The target is Mobilization protein from Bacteroides muris.

Target sequence: MQADHSRQMAEIERKHRRKIADKETKHKEEISFLKTVIAKAAAWFPYFREMLRIENLCRLIGFDERQTATLVKGKPLEYAGELYSEEHGRKFTTEKAGFQVVKDPTDGTRLVLAIDRKPIAEWFKEQFEKLRQNIRRPIQLQRKSRGMKL

Starting minibinder sequence: MSKHSKKKKKEKRKKMRKILKKIIKYLRFSIDFYRYFNNNGGDDDFDIEIIADEIKKLIEFLEEIEKELEESDFDIEDKRDELDEMMEEFEELQ

In silico complex, binder last:
């Protein structure tokens, strides 16, 4: 009586452990499949990760979902209005301008968002410098700056 | 299979379906990007049209898998050989 019960309990435990192991194997196979697809996508499209970065940049600048999708697809977008610069912590305004994602002219492995064919980071720097010049006197300043090498 | 175990499997499959939908979305975006980029001032070294039909086949394959993940008896490893064959066809185009 006890020997038969102990044998039945051992068999139930073996069955349970096998079911758990089978589920873990199946889960690992599913993850491996997804990893294979992602690795091949990144190999086929060298700009795959850059498109994700550009999408985030578009959202931070203030483009809506439809405008962001247009730009990420490489299509031109005409826009007039406010643009937020994270680097300068402020909004700048543009009159009607053409926006497009293009290859970085200094690094062909990178993408940049362009405004009227100018990288938007350069456009922001120019707008910010104009603001600084309007605050300062037109007298020339000492030009030695070590912090502008980035 | 227990009720609790079926719920965990369904939740896992839901997460996997979301990941597949995202991969499919970015594969479509990548085709559109390279088409426009190559035609409108991009680098000429990469011609998306050589591989566009193969990528569309992969997208359709992944869309079928995304739908089949709702089926409790679906085993993604049954699709492994077909995935590997698609990848070999791409490598031959290069």

All structures and binding effects described here are computed predictions, not laboratory measurements.

## Variant 1: G41A

The G41A edit adds a methyl group to a binder loop, where glycine has no stable contact with the target. The edit is predicted to be neutral, and the starting sequence remains the working design. Alanine also makes no lasting contact, which probably explains the lack of effect.

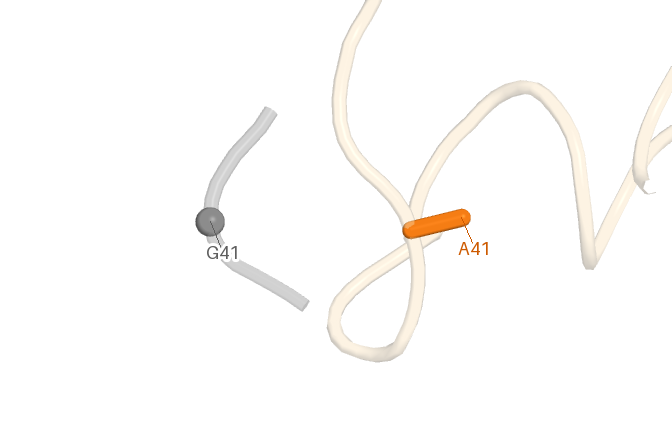
G41A, with the old binder overlaid on the new pose, the old side chain gray and the new one orange; target residues, blue in close-ups, are too distant to be drawn here. The close-ups each come from a single predicted structure, whose polar contacts are dashed; a bond that most other predictions lack is treated as absent in the text.

## Variant 2: D32E

In binder helix 1, D32E lengthens an acidic side chain that rests against target K73. Affinity is expected to stay about the same, and the edit is not kept. Glutamate lies against the same lysine, so the extra methylene group seems to reach no new partner.

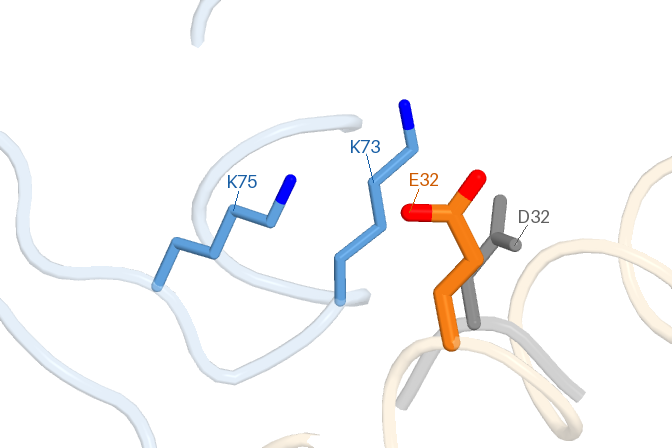
D32E with target K73 and K75.

## Variant 3: F46L

F46L replaces a binder loop phenylalanine that only grazes target W44. By the model, this variant is about as likely to bind as the working design, which is retained. Leucine has no persistent target contact, suggesting that the ring's marginal contact contributes little.

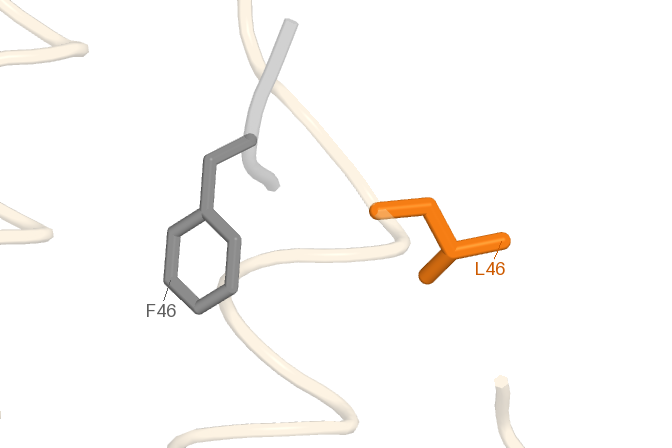
F46L, with the old binder overlaid on the new pose and no target residue near enough to draw.

## Variant 4: F37W

Binder F37, toward the end of helix 1, lies against V102 and K103 on a target strand. Enlarging it through F37W is predicted to boost binding, and the variant becomes the working design. Tryptophan keeps both partners. Its broader ring may cover the valine and the aliphatic part of the lysine more fully.

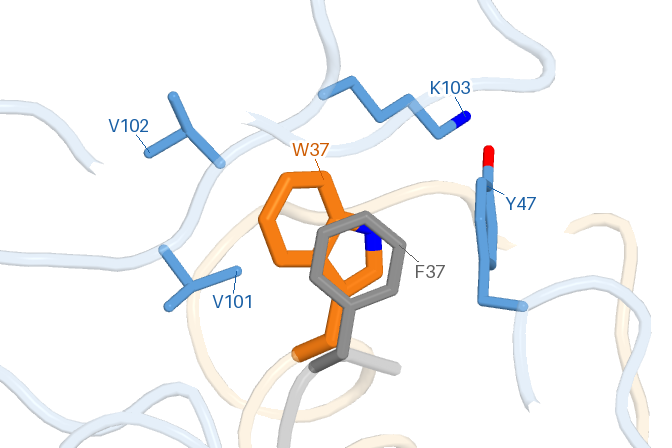
F37W with target Y47, V101, V102 and K103.

## Variant 5: E77Y

E77Y places tyrosine in binder helix 3, where glutamate sits against the similarly charged target E29. The edit is expected to reduce affinity and is dropped. Tyrosine still touches E29, but nearby binder R80 loses its contact with target F33 and its hydrogen bond to target T36. That disturbance may outweigh any relief of charge repulsion.

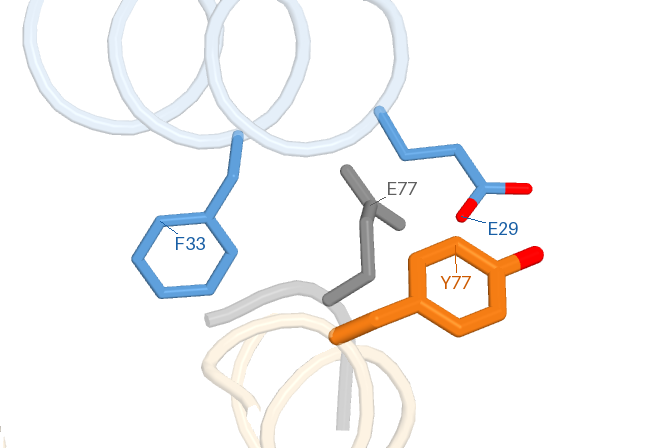
E77Y with target E29 and F33.

## Variant 6: R80H

Binder R80 in helix 3 hydrogen-bonds to target S32 and T36 and leans on target F33. R80H is predicted to weaken binding, so arginine stays. Histidine preserves the F33 contact but neither hydrogen bond, probably because it is too short to reach the two hydroxyl groups.

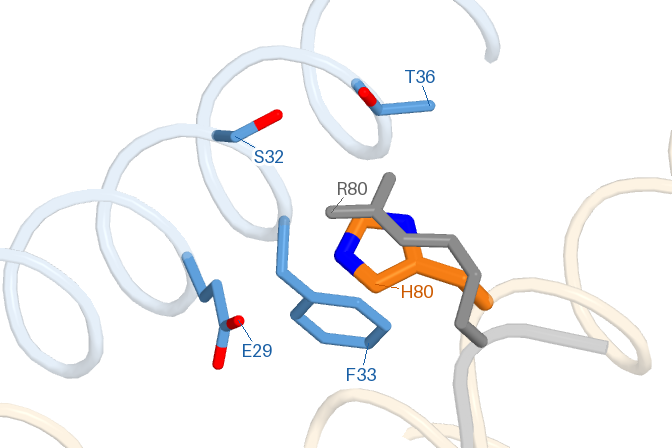
R80H with target E29, S32, F33 and T36.

## Variant 7: D43S

D43S removes the charge from a binder loop aspartate that forms a salt bridge with target K103. The edit is predicted to be deleterious and is not carried forward. Serine has no stable target contact in this structure, so the uncompensated loss of the ion pair is a plausible cause.

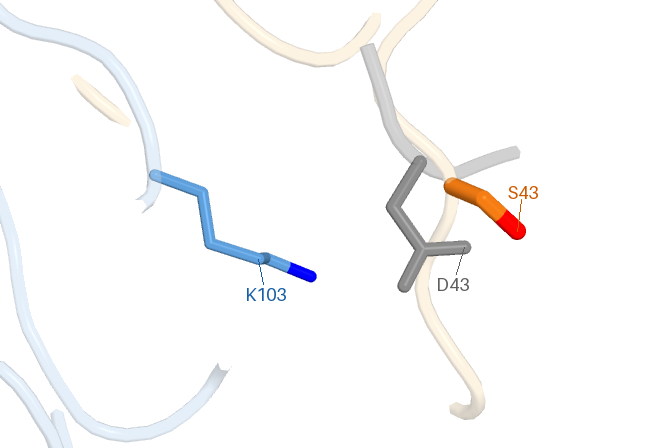
D43S with target K103.

## Variant 8: K12N, L27F and F29S

K12N, L27F and F29S all fall in binder helix 1. Beforehand, K12 brushes target H27, L27 contacts target F48, and F29 sits against target A69, V72 and K73. Together the edits are predicted to diminish binding sharply, and none is kept.

The model cannot place this binder reliably, so its new contacts are unknown. Serine could leave the surface beneath the old ring uncovered, and phenylalanine at position 27 could crowd the interface, but the variant does not separate these effects.

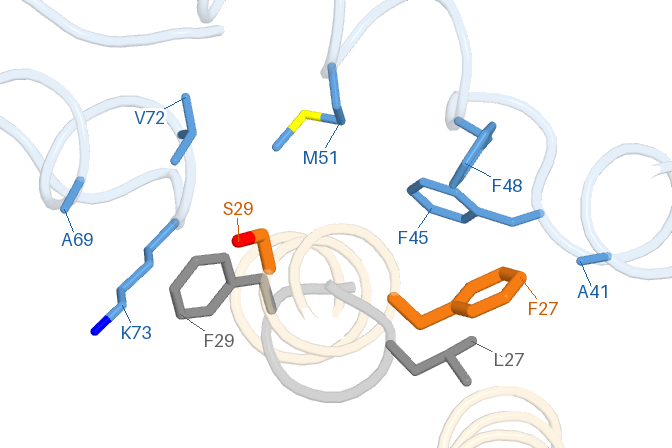
F29S and L27F with target A41, F45, F48, M51, A69, V72 and K73.

## Variant 9: L83M

In binder helix 3, L83M exchanges a leucine touching target F33, T36 and V37 for methionine. By the model, the variant is less likely to bind, and it is set aside. Methionine retains F33 and T36 but loses V37, so branched leucine may fit this surface better. The salt bridge from binder D43 to target K103 also disappears and could contribute.

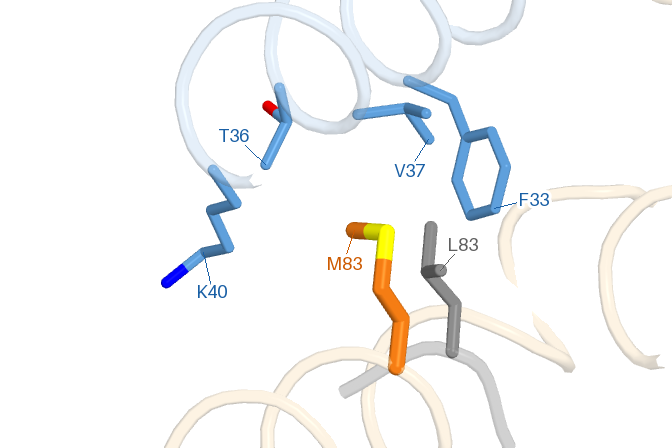
L83M with target F33, T36, V37 and K40.

## Variant 10: E54Q

E54Q converts a carboxylate to an amide in binder helix 2, where glutamate makes only glancing contact with target W44. The edit is expected to enhance affinity greatly, and it joins F37W in the working design.

Glutamine hydrogen-bonds to target W44 and settles against target F45. A neutral amide is easier to withdraw from water than a charged group, which probably lets it approach this aromatic patch. Elsewhere, binder Y34 gains a hydrogen bond to the backbone of target P46 while giving up contact with target F45 and Y47.

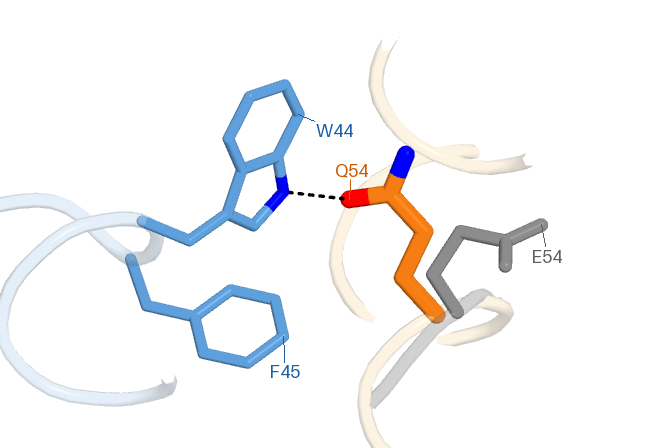
E54Q with target W44 and F45.

## Variant 11: Y36G

Binder Y36 in helix 1 covers the target loop residues G74, K75 and P76. Removing its side chain through Y36G is predicted to diminish binding, and tyrosine is retained. Glycine makes no lasting target contact. The lost ring surface is the likely cause, although glycine may also destabilize the helix.

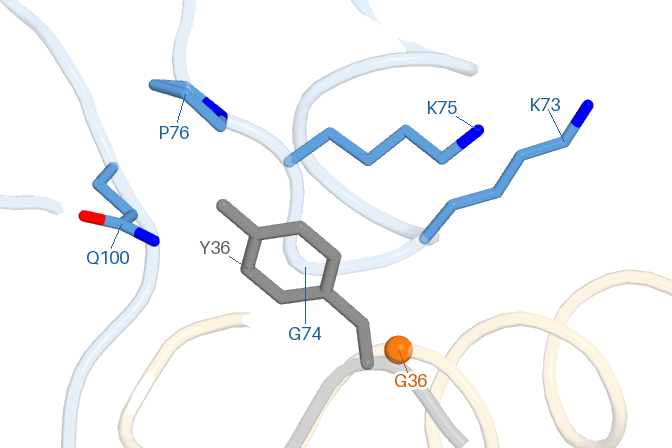
Y36G with target K73, G74, K75, P76 and Q100.

## Variant 12: K12H, K15E and Y26L

This variant combines K12H, K15E and Y26L in binder helix 1. K12 forms a salt bridge with target E24 and touches target H27, while K15 has no stable partner. Y26 contacts target F48, L52 and E55, with a hydrogen bond to the last. The combination is predicted to strengthen binding, and all three edits enter the working design.

Binder H12 lies against target H27 and I31 and hydrogen-bonds to target E30, and binder E15 also reaches I31. Binder L26 keeps target F48 and E55 but lacks the L52 contact and the hydrogen bond. Salt bridges appear from binder K8 to target E24 and from binder D73 to target K26. Better coverage around I31 may underlie the gain, but no single edit can be credited.

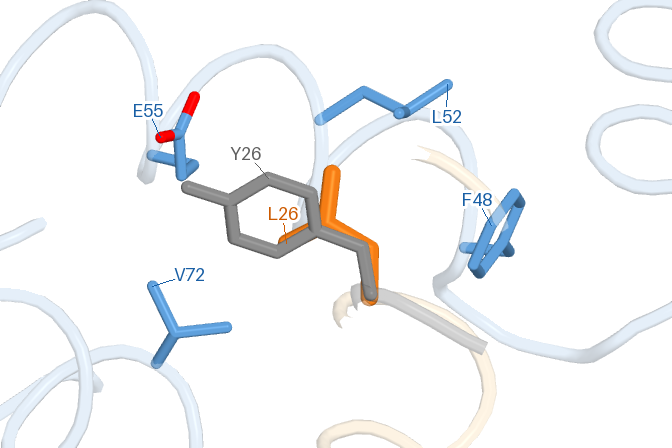
Y26L with target F48, L52, E55 and V72.

## Variant 13: R80L

R80L replaces the binder's helix 3 arginine, which now touches target F33 without its earlier hydrogen bonds. The edit is predicted to be neutral and is not adopted. Leucine maintains the F33 contact. The contrast with R80H may arise because arginine here supplies mainly a nonpolar surface, which leucine can also provide.

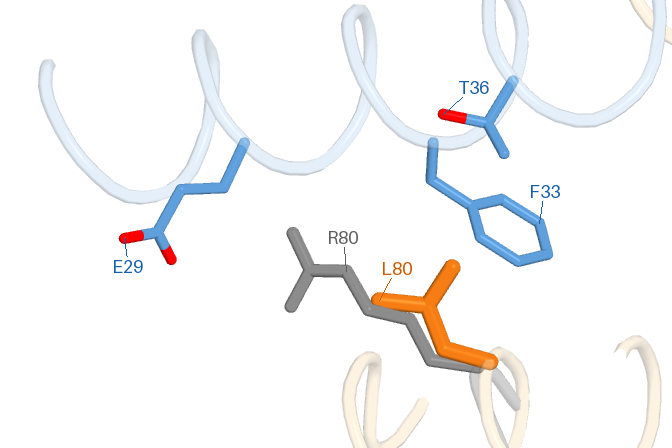
R80L with target E29, F33 and T36.

## Variant 14: D43S

The binder loop edit D43S recurs, now in a design where aspartate only skims target K103. Little change in affinity is expected, and the working design stands. Binder S43 forms a backbone hydrogen bond with K103. Unlike in variant 7, there is no salt bridge to lose, which may explain why the same edit is tolerated.

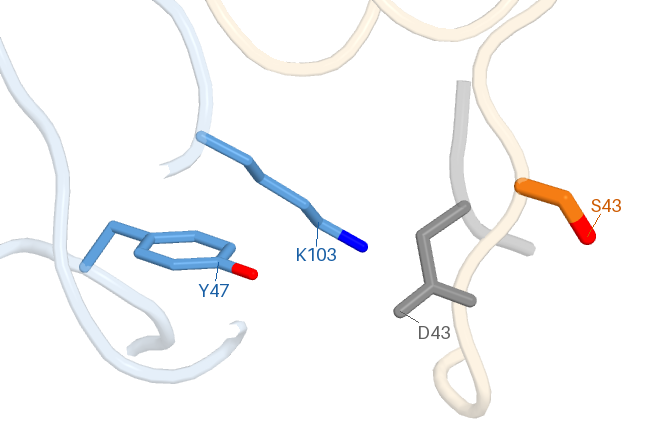
D43S with target Y47 and K103.

## Variant 15: L62F

Binder L62 in helix 2 rests on target V37. With L62F, the binder is about equally likely to bind, by the model, and leucine stays. Phenylalanine reaches target L34 as well as V37, but binder L27 and I51 both lose contact with target F45. The gains and losses may roughly cancel.

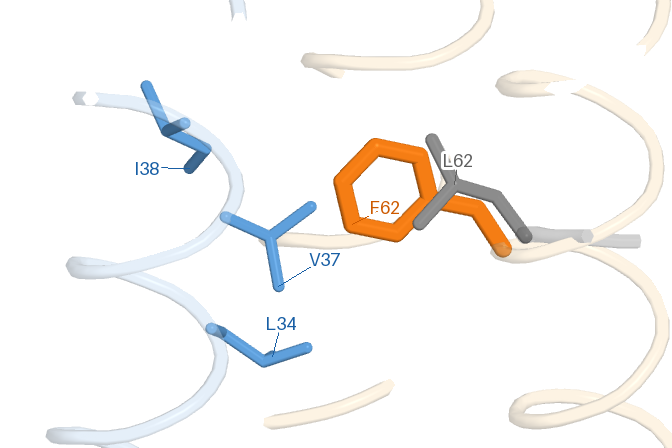
L62F with target L34, V37 and I38.

## Variant 16: L58F, I65Y and E91R

L58F and I65Y alter binder helix 2, and E91R alters helix 3. L58 lightly touches target V37, A41 and F45, I65 grazes target F33, and E91 lies against target W44. The set is predicted to be neutral and is not kept.

Binder F58 contacts the same partners more fully, Y65 meets target F33 and hydrogen-bonds to the backbone of target E30, and R91 stays on W44. Losses elsewhere, including the salt bridge from binder K8 to target E24, may offset these additions.

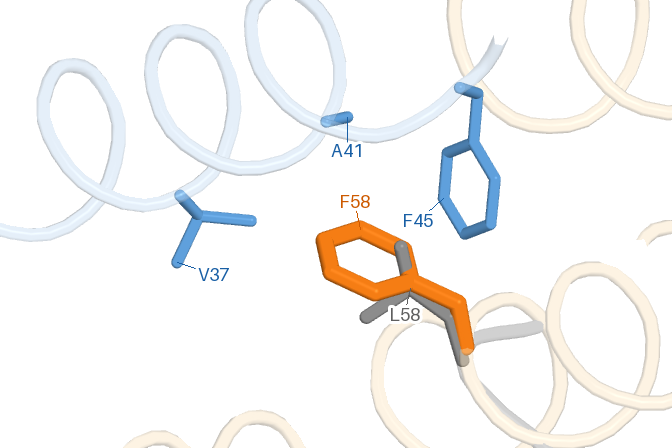
L58F with target V37, A41 and F45.

## Variant 17: F74H, K79I and R80F

F74H changes a binder loop residue touching target E30, while K79I and R80F change helix 3 residues that both contact target F33. The three edits are expected to reduce affinity severely and are discarded.

Neither H74 nor I79 holds a target contact, whereas F80 spreads across target E30, F33 and L34. Binder F61 loses target F33, and binder Q54 loses its hydrogen bond to target W44. The new ring may disturb the seating of helix 2, though the individual contributions are unresolved.

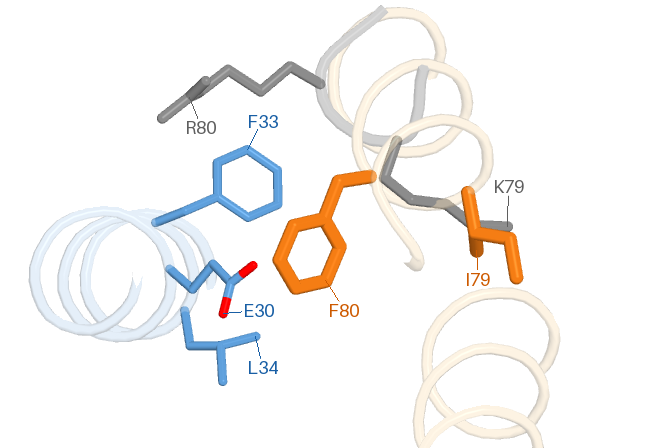
R80F and K79I with target E30, F33 and L34, with the old binder overlaid on the new pose.

## Variant 18: F29M

F29M substitutes methionine for the binder's helix 1 phenylalanine that lies against target A69, V72 and K73. The edit is predicted to be strongly deleterious, so the working design is unchanged.

Methionine contacts target M51 and L52 instead, and the binder shifts on the target. Binder L20, L26 and L27 lose their contacts with target L34, E55 and F45, respectively. The phenylalanine ring probably holds helix 1 in position, a reading consistent with variant 8, which also removes it.

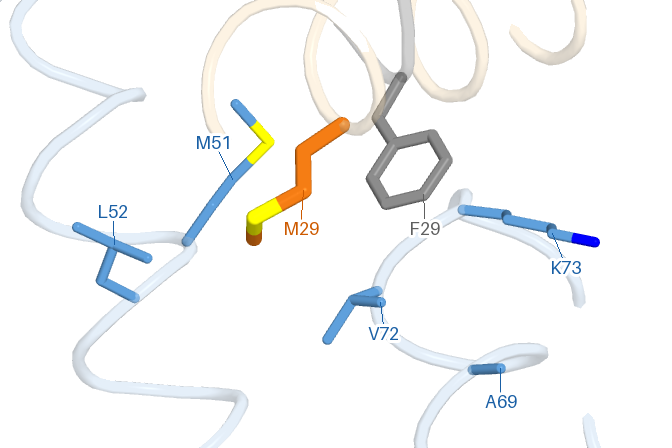
F29M with target M51, L52, A69, V72 and K73.

## Final design

Variant 12 is the best design overall. It carries K12H, K15E, Y26L, F37W and E54Q, has a confidently predicted interface, and is far more likely to bind than the starting design, by the model.

Final sequence: MSKHSKKKKKEHRKEMRKILKKIIKLLRFSIDFYRYWNNNGGDDDFDIEIIADQIKKLIEFLEEIEKELEESDFDIEDKRDELDEMMEEFEELQ

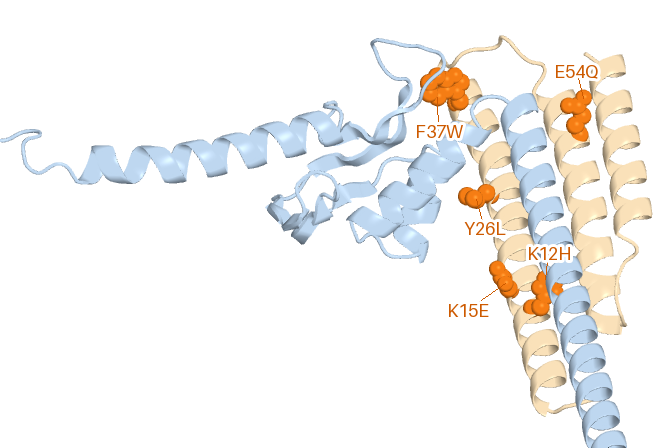
The whole final complex, with the target pale blue, the binder pale orange and side chains that differ from the start as orange spheres.

## What the predictions favor

The predictions favor aromatic side chains along the later turns of binder helix 1. Single edits support phenylalanine at 29 against target A69, V72 and K73, tyrosine at 36 over target G74 and K75, and tryptophan at 37 beside target K103. Earlier in that helix, nonpolar M16, I19, L20, I23 and L27 cover target I31, L34, I38, F45 and F48, although none is tested alone. Binder H12, E15 and L26 are supported only as a group.

At target W44 and F45, the model strongly prefers neutral, hydrogen-bonding glutamine to glutamate at binder position 54, with binder I51, I55, M87 and F90 supplying nonpolar contacts. Near target F33, it prefers leucine to methionine at binder position 83 and, in the final design, accepts either arginine or leucine at 80.

The predictions argue against removing the rings at binder positions 29 and 36, placing tyrosine at 77, or combining F74H, K79I and R80F. Polar binder residues such as D43 and R80 appear worth preserving when they hold a salt bridge or hydrogen bonds, and are more replaceable when they do not. Larger aromatic residues along helix 2 add local contacts in the variants tried but bring no net gain in predicted binding.